# Mutations in a minibinder against a Planococcaceae cupin

A lysine on a strand of the target, a quercetin dioxygenase-like cupin family protein from Planococcaceae, reaches toward the point where an 86-residue minibinder turns from its first helix into its second. All structures, and every verdict on whether a mutation helps, harms or preserves binding, are computed rather than measured.

Target sequence: MAVKNLQDLQTYDEEKMAKQIIFNEPKSKAIAFNFLPGQAMPQHGHPHKNAFVFVIEGEGICSLDHIDSAIQQGDAIHCNPQQKISIKNTGAASMTVYVVLSEE

Starting binder: RTALAQLRQVANRLDVFVEEEDLDALYEQFFSSVRAAWDARGDQRVVRREARLALPFVQELRRKLRGEGREYAERAERLVREVIGQ

Modelled complex:
């Protein structure tokens, strides 16, 4: 379906962040990540892609090429093809981020 | 210390490199077996059985992933084989 409600898709895994592919197109993907407190998206890069990250709910820390920034609901982050990113839920509640990967 | 504990850690980290729906399905089958092995860690017969079930999925992930994702899949495959051999 072309319209999806991310709050209806908030599922959690006790042992790791929960990943759901929301939309998958030839040159772009949209992925939702849901985090219980303390869970993290490990450091990684996206060669040849731009990643646009939107904090839908909650708060945490984003590390972009080892530079930490506090992030919260409403923030947008850009990770370019040469950068590496990690995200950690440092809050007491759940966190959701929405990531769009676009081929450069 | 334990190969199973290391496998669980590596398998967890592998998830972030899996960006395609078909690879995600393979990953979820792989992780399901790793989780079952971990849950049964007091029963070596079940642990080995689950590791054997995980092997073809992690082999396919290794073949299809590139770069850092492939490196994690290779590490995961070696750990799966180690668990099977215990």
């Amino acid at each position: 379906m072309a319209v999806k409600n991310l709050q209806d898709l908030q599922t959690y895994d006790e042992e790791k962040m929960a990943k759901q592919i929301i939309f998958n197109e030839p040159k772009s993907k949209a992925i939702a990540f849901n985090f219980l407190p303390g869970q993290a998206m490990p450091q990684h890069g996206h060669p040849h892609k731009n990643a646009f990250v939107f904090v839908i709910e909650g708060e945490g820390i984003c590390s972009l090429d080892h530079i930490d920034s506090a992030i919260q609901q409403g923030d947008a982050i850009h990770c370019n093809p040469q950068q590496k990113i990690s995200i950690k839920n440092t809050g007491a509640a759940s966190m959701t981020v929405y990531v769009v990967l676009s081929e450069e | 210390r334990t190969a199973l504990a290391q496998l669980r850690q590596v398998a967890n980290r592998l998830d972030v490199f899996v960006e395609e729906e078909d690879l995600d399905a393979l990953y979820e089958q792989f992780f399901s077996s790793v989780r079952a092995a971990w849950d049964a860690r007091g029963d070596q017969r079940v642990v080995r059985r689950e590791a054997r079930l995980a092997l073809p999925f992690v082999q396919e992930l290794r073949r299809k992933l590139r770069g850092e994702g492939r490196e994690y899949a290779e590490r995961a495959e070696r750990l799966v084989r180690e668990v099977i051999g215990q």

That lysine, target Lys19, initially pairs with binder Asp15 and Asp24. Nearby, helix 1 rests against target Met17, Pro42 and His44, the following loop meets target Lys29, and helix 2 passes target Asp13, Glu15 and Lys16. Each variant is built from and compared with the running best, and its mutations carry forward only if it takes that place.

## 1. Glu20→Trp/Phe31→Tyr/Arg35→Lys

With Glu20→Trp/Phe31→Tyr/Arg35→Lys, computed binding is essentially unchanged, and the start remains the running best. In the loop, Trp20 still touches target Lys29 but cannot form a salt bridge. In helix 2, Lys35 loses the bridge to target Asp13, while Tyr31 gains a hydrogen bond to it, so the effects may cancel.

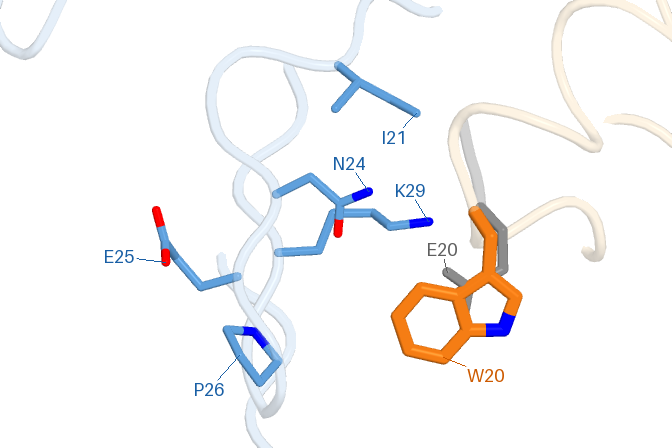
Glu20→Trp near target Asn24 and Lys29, with the old side chain gray, the new one orange and target residues blue. Dashes in these pictures mark polar contacts in a single prediction; the text counts only contacts that most of the models share.

## 2. Asp24→Gln/Tyr27→Asp/Arg35→Lys

Predicted affinity is far lower for Asp24→Gln/Tyr27→Asp/Arg35→Lys. The original helix 2 residues pair with target Lys19, lie against target Lys16 and pair with target Asp13, respectively. The variant cannot be placed reliably, and the three effects are inseparable here.

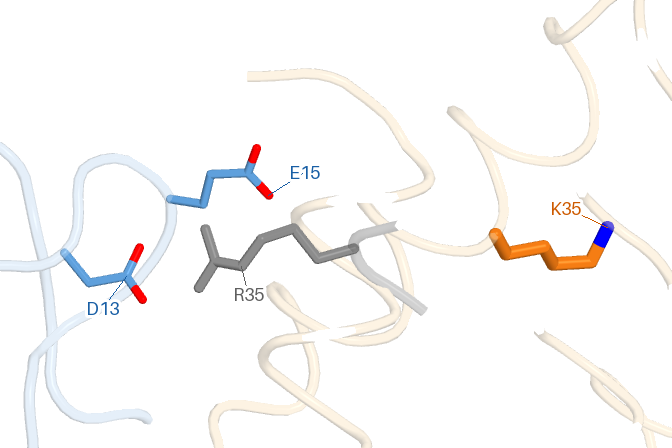
Arg35→Lys beside target Asp13 and Glu15, superimposed on the earlier pose.

## 3. Glu19→Leu

Computed binding goes up with Glu19→Leu, giving a new running best. This loop position gives up a salt bridge to target Lys49 and contact with target Leu101, but stays against target Lys29. Leucine may suit the hydrocarbon stem of that lysine, although the contacts alone do not explain the gain.

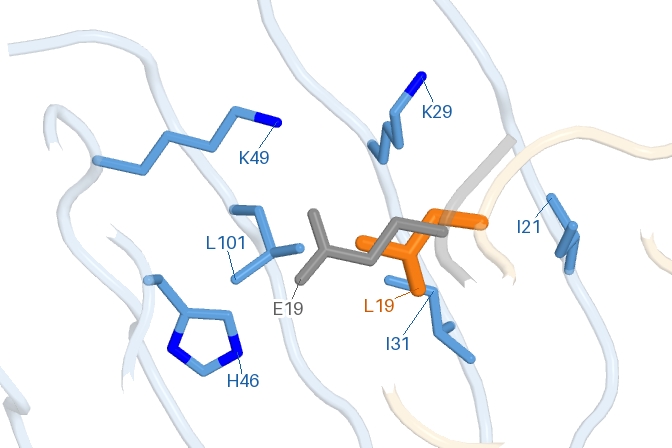
Glu19→Leu among target Lys29, Ile31, Lys49 and Leu101.

## 4. Glu20→Ala/Glu21→His/Tyr27→His

Glu20→Ala/Glu21→His/Tyr27→His sends computed binding sharply down. Binder Glu20 has a hydrogen bond to target Asn24 and a salt bridge to Lys29, whereas Ala20 meets target Lys49. Neither histidine keeps its predecessor's contact, with target Ile21 or Lys16. Together, the mutations appear to shift the loop and helix 2.

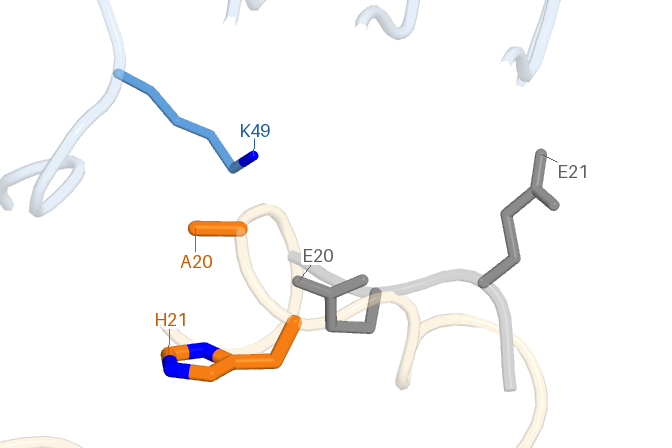
Glu20→Ala/Glu21→His with target Lys49, the old binder superimposed on the new pose.

## 5. Asn12→Thr/Asp24→Ser/Phe31→Met

The variant Asn12→Thr/Asp24→Ser/Phe31→Met has lower predicted affinity. Binder Thr12 settles against target Lys16, but Met31 only grazes that residue, and Ser24 loses the salt bridge to target Lys19. The missing charge is a plausible cause, though it is not isolated.

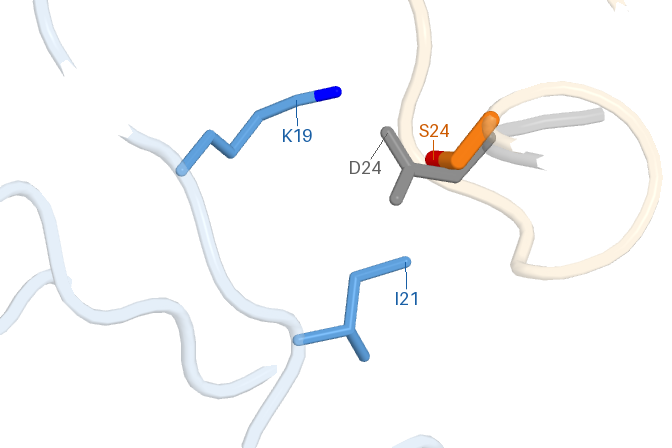
Asp24→Ser beside target Lys19 and Ile21.

## 6. Val16→Tyr

Computed binding goes down steeply with Val16→Tyr. The valine in helix 1 nestles against target Met17 and His44, and its replacement leaves no dependable model of the complex. The large aromatic ring probably fits this spot poorly.

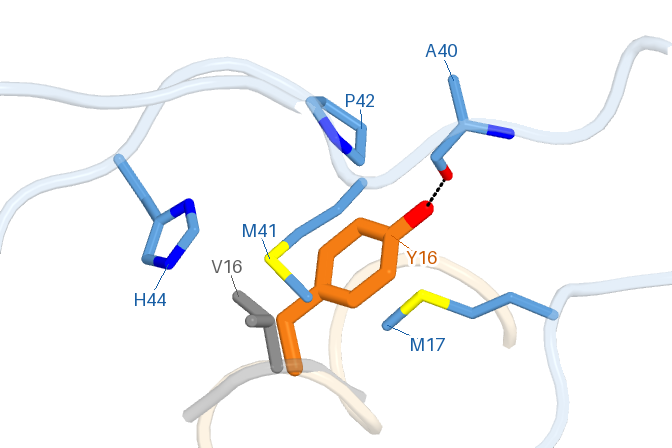
Val16→Tyr among target Met17, Met41, Pro42 and His44.

## 7. Glu20→Pro

Glu20→Pro lowers predicted affinity. The loop trades its polar links to target Asn24 and Lys29 for contact with target Lys49. Binder Val18 loses its backbone hydrogen bond to target Lys19, while binder Leu19 gains one to target Lys29, suggesting that the rigid proline reseats the loop unfavorably.

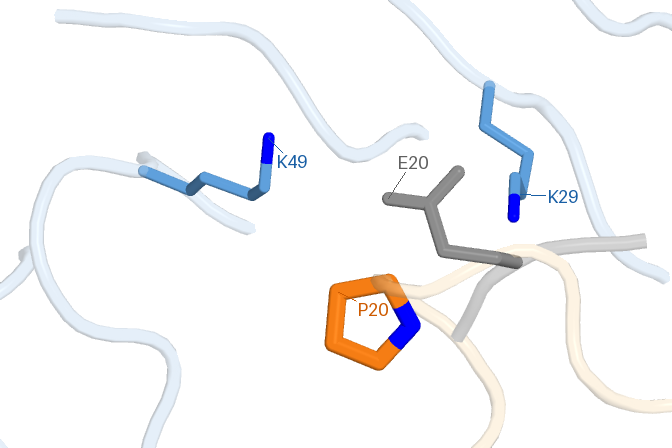
Glu20→Pro with target Lys29 and Lys49, the old binder superimposed on the new pose.

## 8. Arg35→Lys

With Arg35→Lys alone, computed binding goes down. Arginine's broad charged group bridges both target Asp13 and Glu15, whereas the shorter lysine merely rests against Glu15. The same mutation may be masked in variant 1, where binder Tyr31 engages target Asp13.

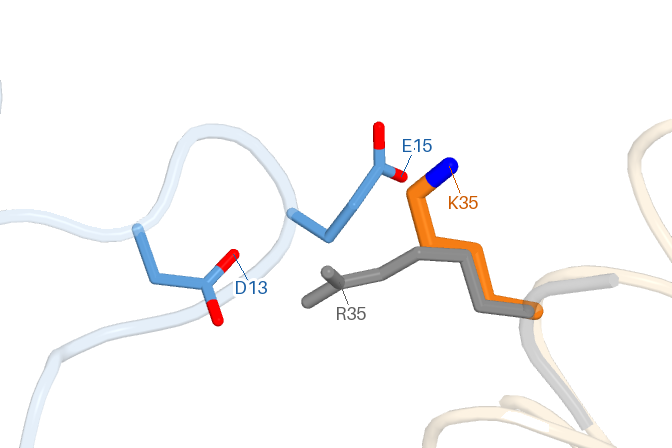
Arg35→Lys facing target Asp13 and Glu15.

## 9. Leu19→Trp

Predicted affinity is lower after Leu19→Trp. The tryptophan extends from the loop beyond target Lys29 to Ile31, Phe33, His46, Val99 and Leu101. This broader contact does not account for the loss; accommodating so large a ring may carry its own cost.

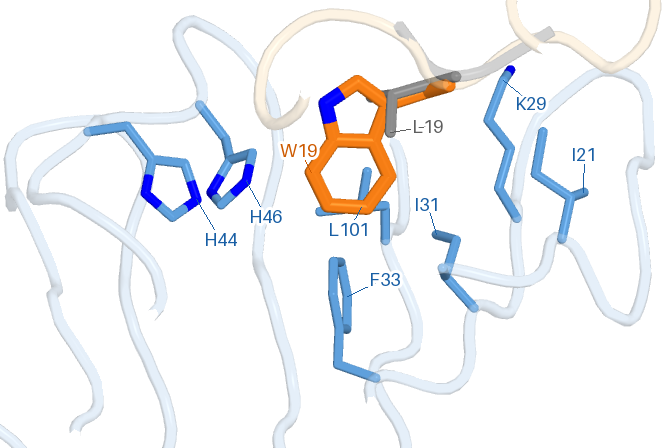
Leu19→Trp among target Lys29, Ile31, Phe33, His46 and Leu101.

## 10. Phe17→Gly/Leu19→Ser/Glu28→Asp

For Phe17→Gly/Leu19→Ser/Glu28→Asp, predicted affinity is much lower. The mutations remove nonpolar side chains from target His44 and Lys29 and shorten an acidic partner of target Lys16. Glycine may also loosen the end of helix 1, but the binder's placement is uncertain and no single cause emerges.

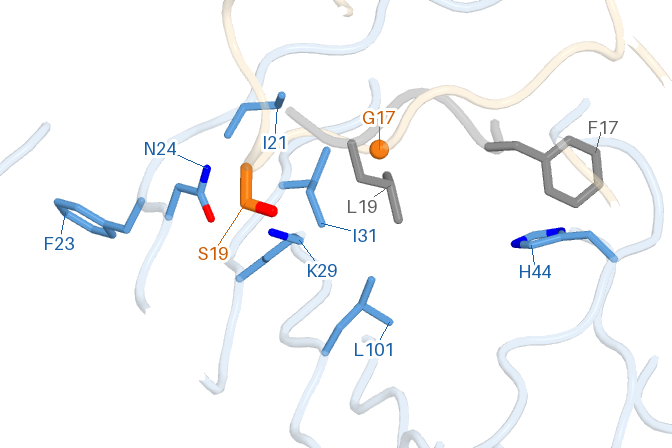
Phe17→Gly/Leu19→Ser near target Lys29, Ile31 and His44, superimposed on the earlier pose.

## 11. Asp24→Gln

Asp24→Gln by itself takes computed binding far down. The aspartate in helix 2 forms a salt bridge with target Lys19, and the longer, neutral glutamine yields no trustworthy pose. Together with variants 2 and 5, this suggests that the charge pair anchors the binder.

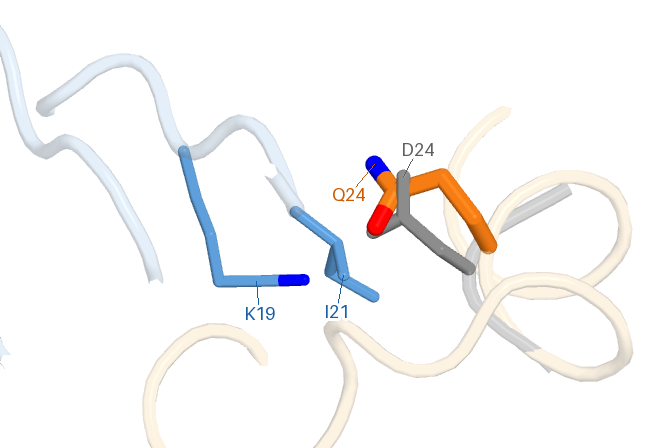
Asp24→Gln beside target Lys19 and Ile21, superimposed on the earlier pose.

## 12. Arg13→Val

Arg13→Val leaves predicted affinity about level and is not retained. This helix 1 position still touches target Pro42 but loses a hydrogen bond to the backbone of target Gln43, which therefore seems dispensable.

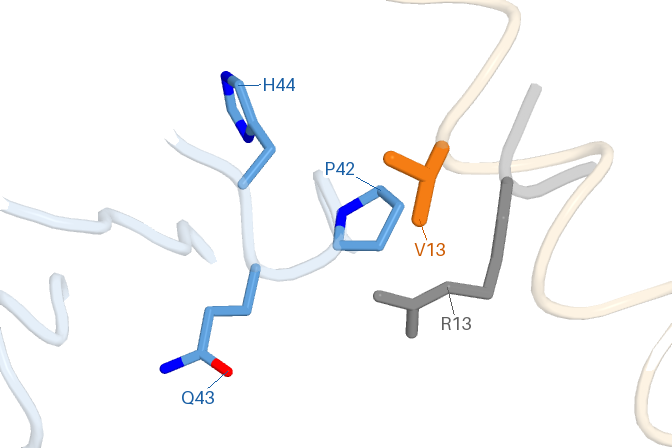
Arg13→Val near target Pro42, Gln43 and His44.

## 13. Asp15→Asn

Predicted affinity is higher with Asp15→Asn, which joins the running best. Salt bridges from helix 1 to target Lys16 and Lys19 give way to hydrogen bonds with target Lys19 and the backbone of target Met17. Unlike a carboxylate, an amide can donate a hydrogen bond, which may explain the advantage.

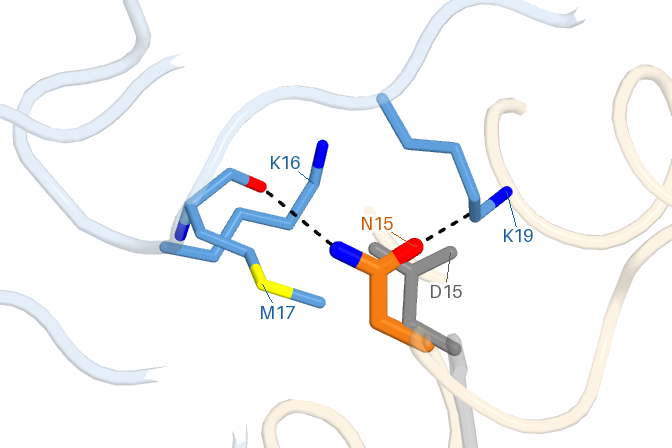
Asp15→Asn beside target Lys16, Met17 and Lys19.

## 14. Arg13→Asp

Computed binding goes up greatly with Arg13→Asp, and this variant becomes the running best. Both side chains touch target Pro42, but binder Val16, Leu19 and Glu68 now reach target Phe33, Ile31 and His44, respectively. Because valine makes little difference here, the gain probably depends on aspartate itself, perhaps its negative charge, though no new salt bridge appears.

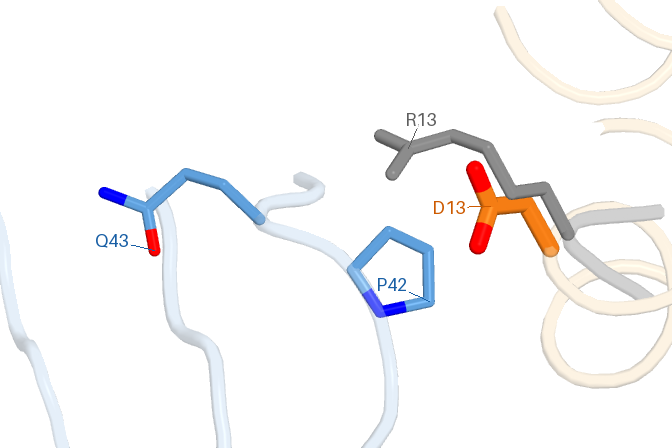
Arg13→Asp near target Pro42 and Gln43.

## 15. Val16→Glu/Glu20→Gln/Glu28→Asp

Val16→Glu/Glu20→Gln/Glu28→Asp gives far lower predicted affinity. Binder Val16 is by now surrounded by target Met17, Phe33, Met41, Pro42 and His44, where burying a charge is likely costly. The other mutations alter salt-bridge partners of target Lys29 and Lys16, and with no reliable complex the cause remains open.

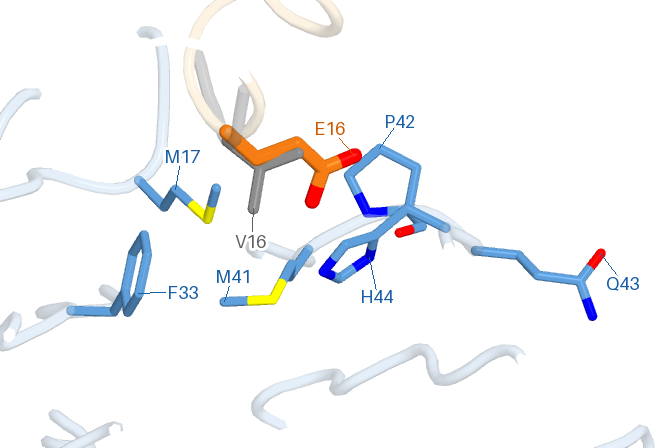
Val16→Glu among target Met17, Phe33, Met41, Pro42 and His44.

## 16. Asn15→Leu/Val16→Tyr/Glu28→Ser

With Asn15→Leu/Val16→Tyr/Glu28→Ser, computed binding goes a long way down. Leucine cannot reproduce the amide's hydrogen bonds to target Met17 and Lys19, serine cannot form a salt bridge with target Lys16, and tyrosine is already harmful alone in variant 6. How this binder would sit is unresolved.

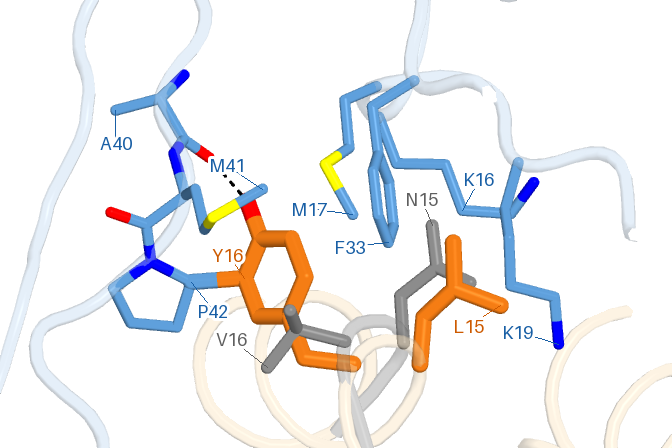
Asn15→Leu/Val16→Tyr near target Lys16, Met17, Lys19 and Phe33.

## 17. Asn12→Tyr

Computed binding holds roughly steady with Asn12→Tyr, so the running best stands. The ring keeps helix 1 against target Lys16, adds contact with target Glu15 and hydrogen-bonds to the backbone of target Ala40. The position evidently has room for bulk without gaining from these contacts.

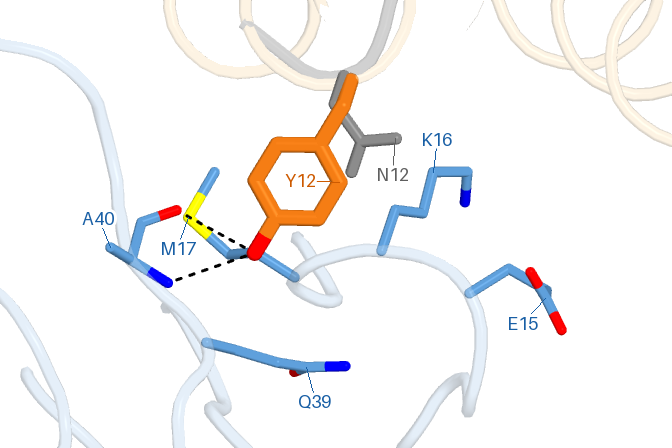
Asn12→Tyr near target Glu15, Lys16 and Ala40.

## 18. Val16→Tyr

On the current running best, Val16→Tyr again makes predicted affinity far lower. This time the tyrosine is modelled in the pocket, hydrogen-bonded to target His44 and His46. However, it loses target Pro42, and binder Asn15 no longer lies against target Met17, consistent with an oversized residue disturbing its neighbors.

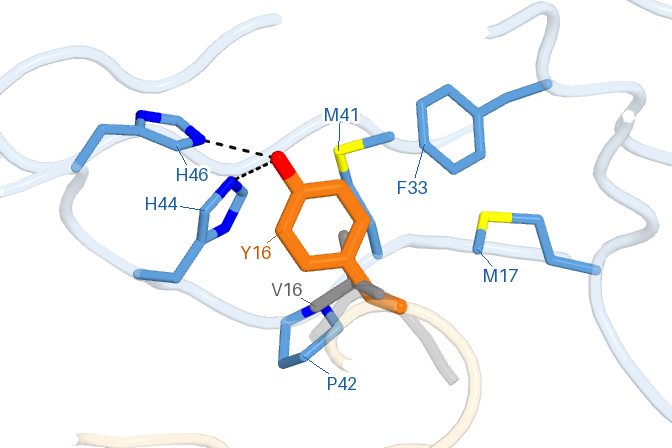
Val16→Tyr among target Met17, Phe33, His44 and His46.

## 19. Asn12→Ile/Ser33→His/Asp39→Arg

Asn12→Ile/Ser33→His/Asp39→Arg has higher predicted affinity, and all three mutations are kept. Binder Ile12 preserves contact with target Lys16, while His33 has no lasting partner on the target. In helix 2, Arg39 and Arg35 gain salt bridges to target Glu15 as binder Arg8 loses its own. This pairing may underlie the gain, but no variant isolates it.

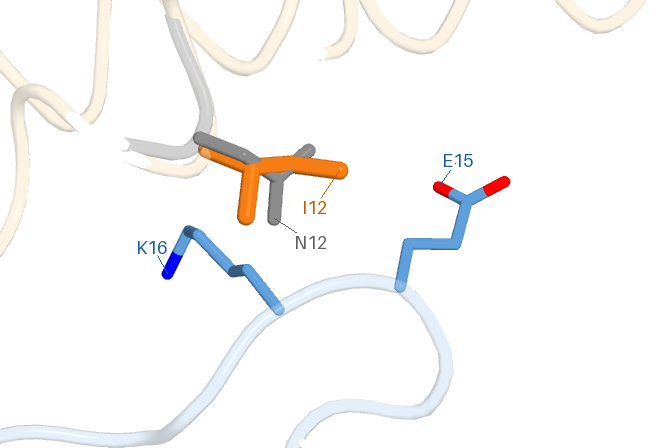
Asn12→Ile beside target Glu15 and Lys16.

## The overall best and what the target favors

Variant 19 is the overall best, with far higher predicted affinity than the start. It carries Asn12→Ile/Arg13→Asp/Asp15→Asn/Glu19→Leu/Ser33→His/Asp39→Arg, and its interface is modelled with confidence.

Final binder: RTALAQLRQVAIDLNVFVLEEDLDALYEQFFSHVRAAWRARGDQRVVRREARLALPFVQELRRKLRGEGREYAERAERLVREVIGQ

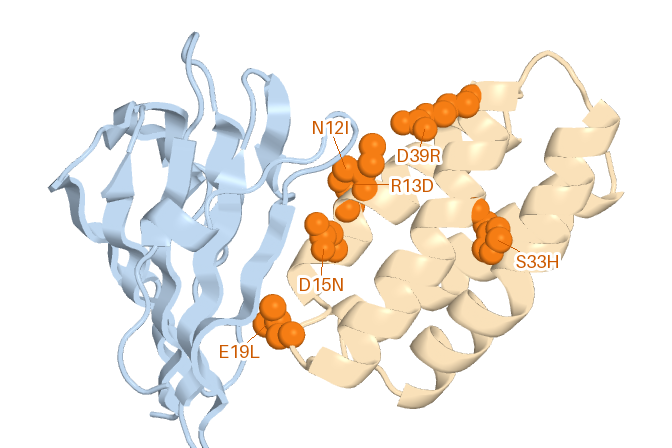
The final complex, with the target pale blue, the binder pale orange and side chains that differ from the start as orange spheres.

In helix 1, the predictions favor a compact, nonpolar Val16 in the pocket formed by target Met17, Phe33, Met41, Pro42 and His44. Beside it, they favor aspartate at binder position 13 and an amide at 15 that can bond to the target backbone. Position 12 appears permissive. The binder loop does best with a medium-sized hydrophobic residue at 19, and keeps Glu20 facing target Asn24 and Lys29.

In helix 2, the predictions favor complementary charge: Asp24 for target Lys19, Arg35 for target Asp13 and Glu15, and, less certainly, Glu28 for target Lys16 and Arg39 for target Glu15. The binder residues to avoid are tyrosine, and probably a charge, at 16, tryptophan at 19, proline at 20, a neutral side chain at 24 and lysine at 35.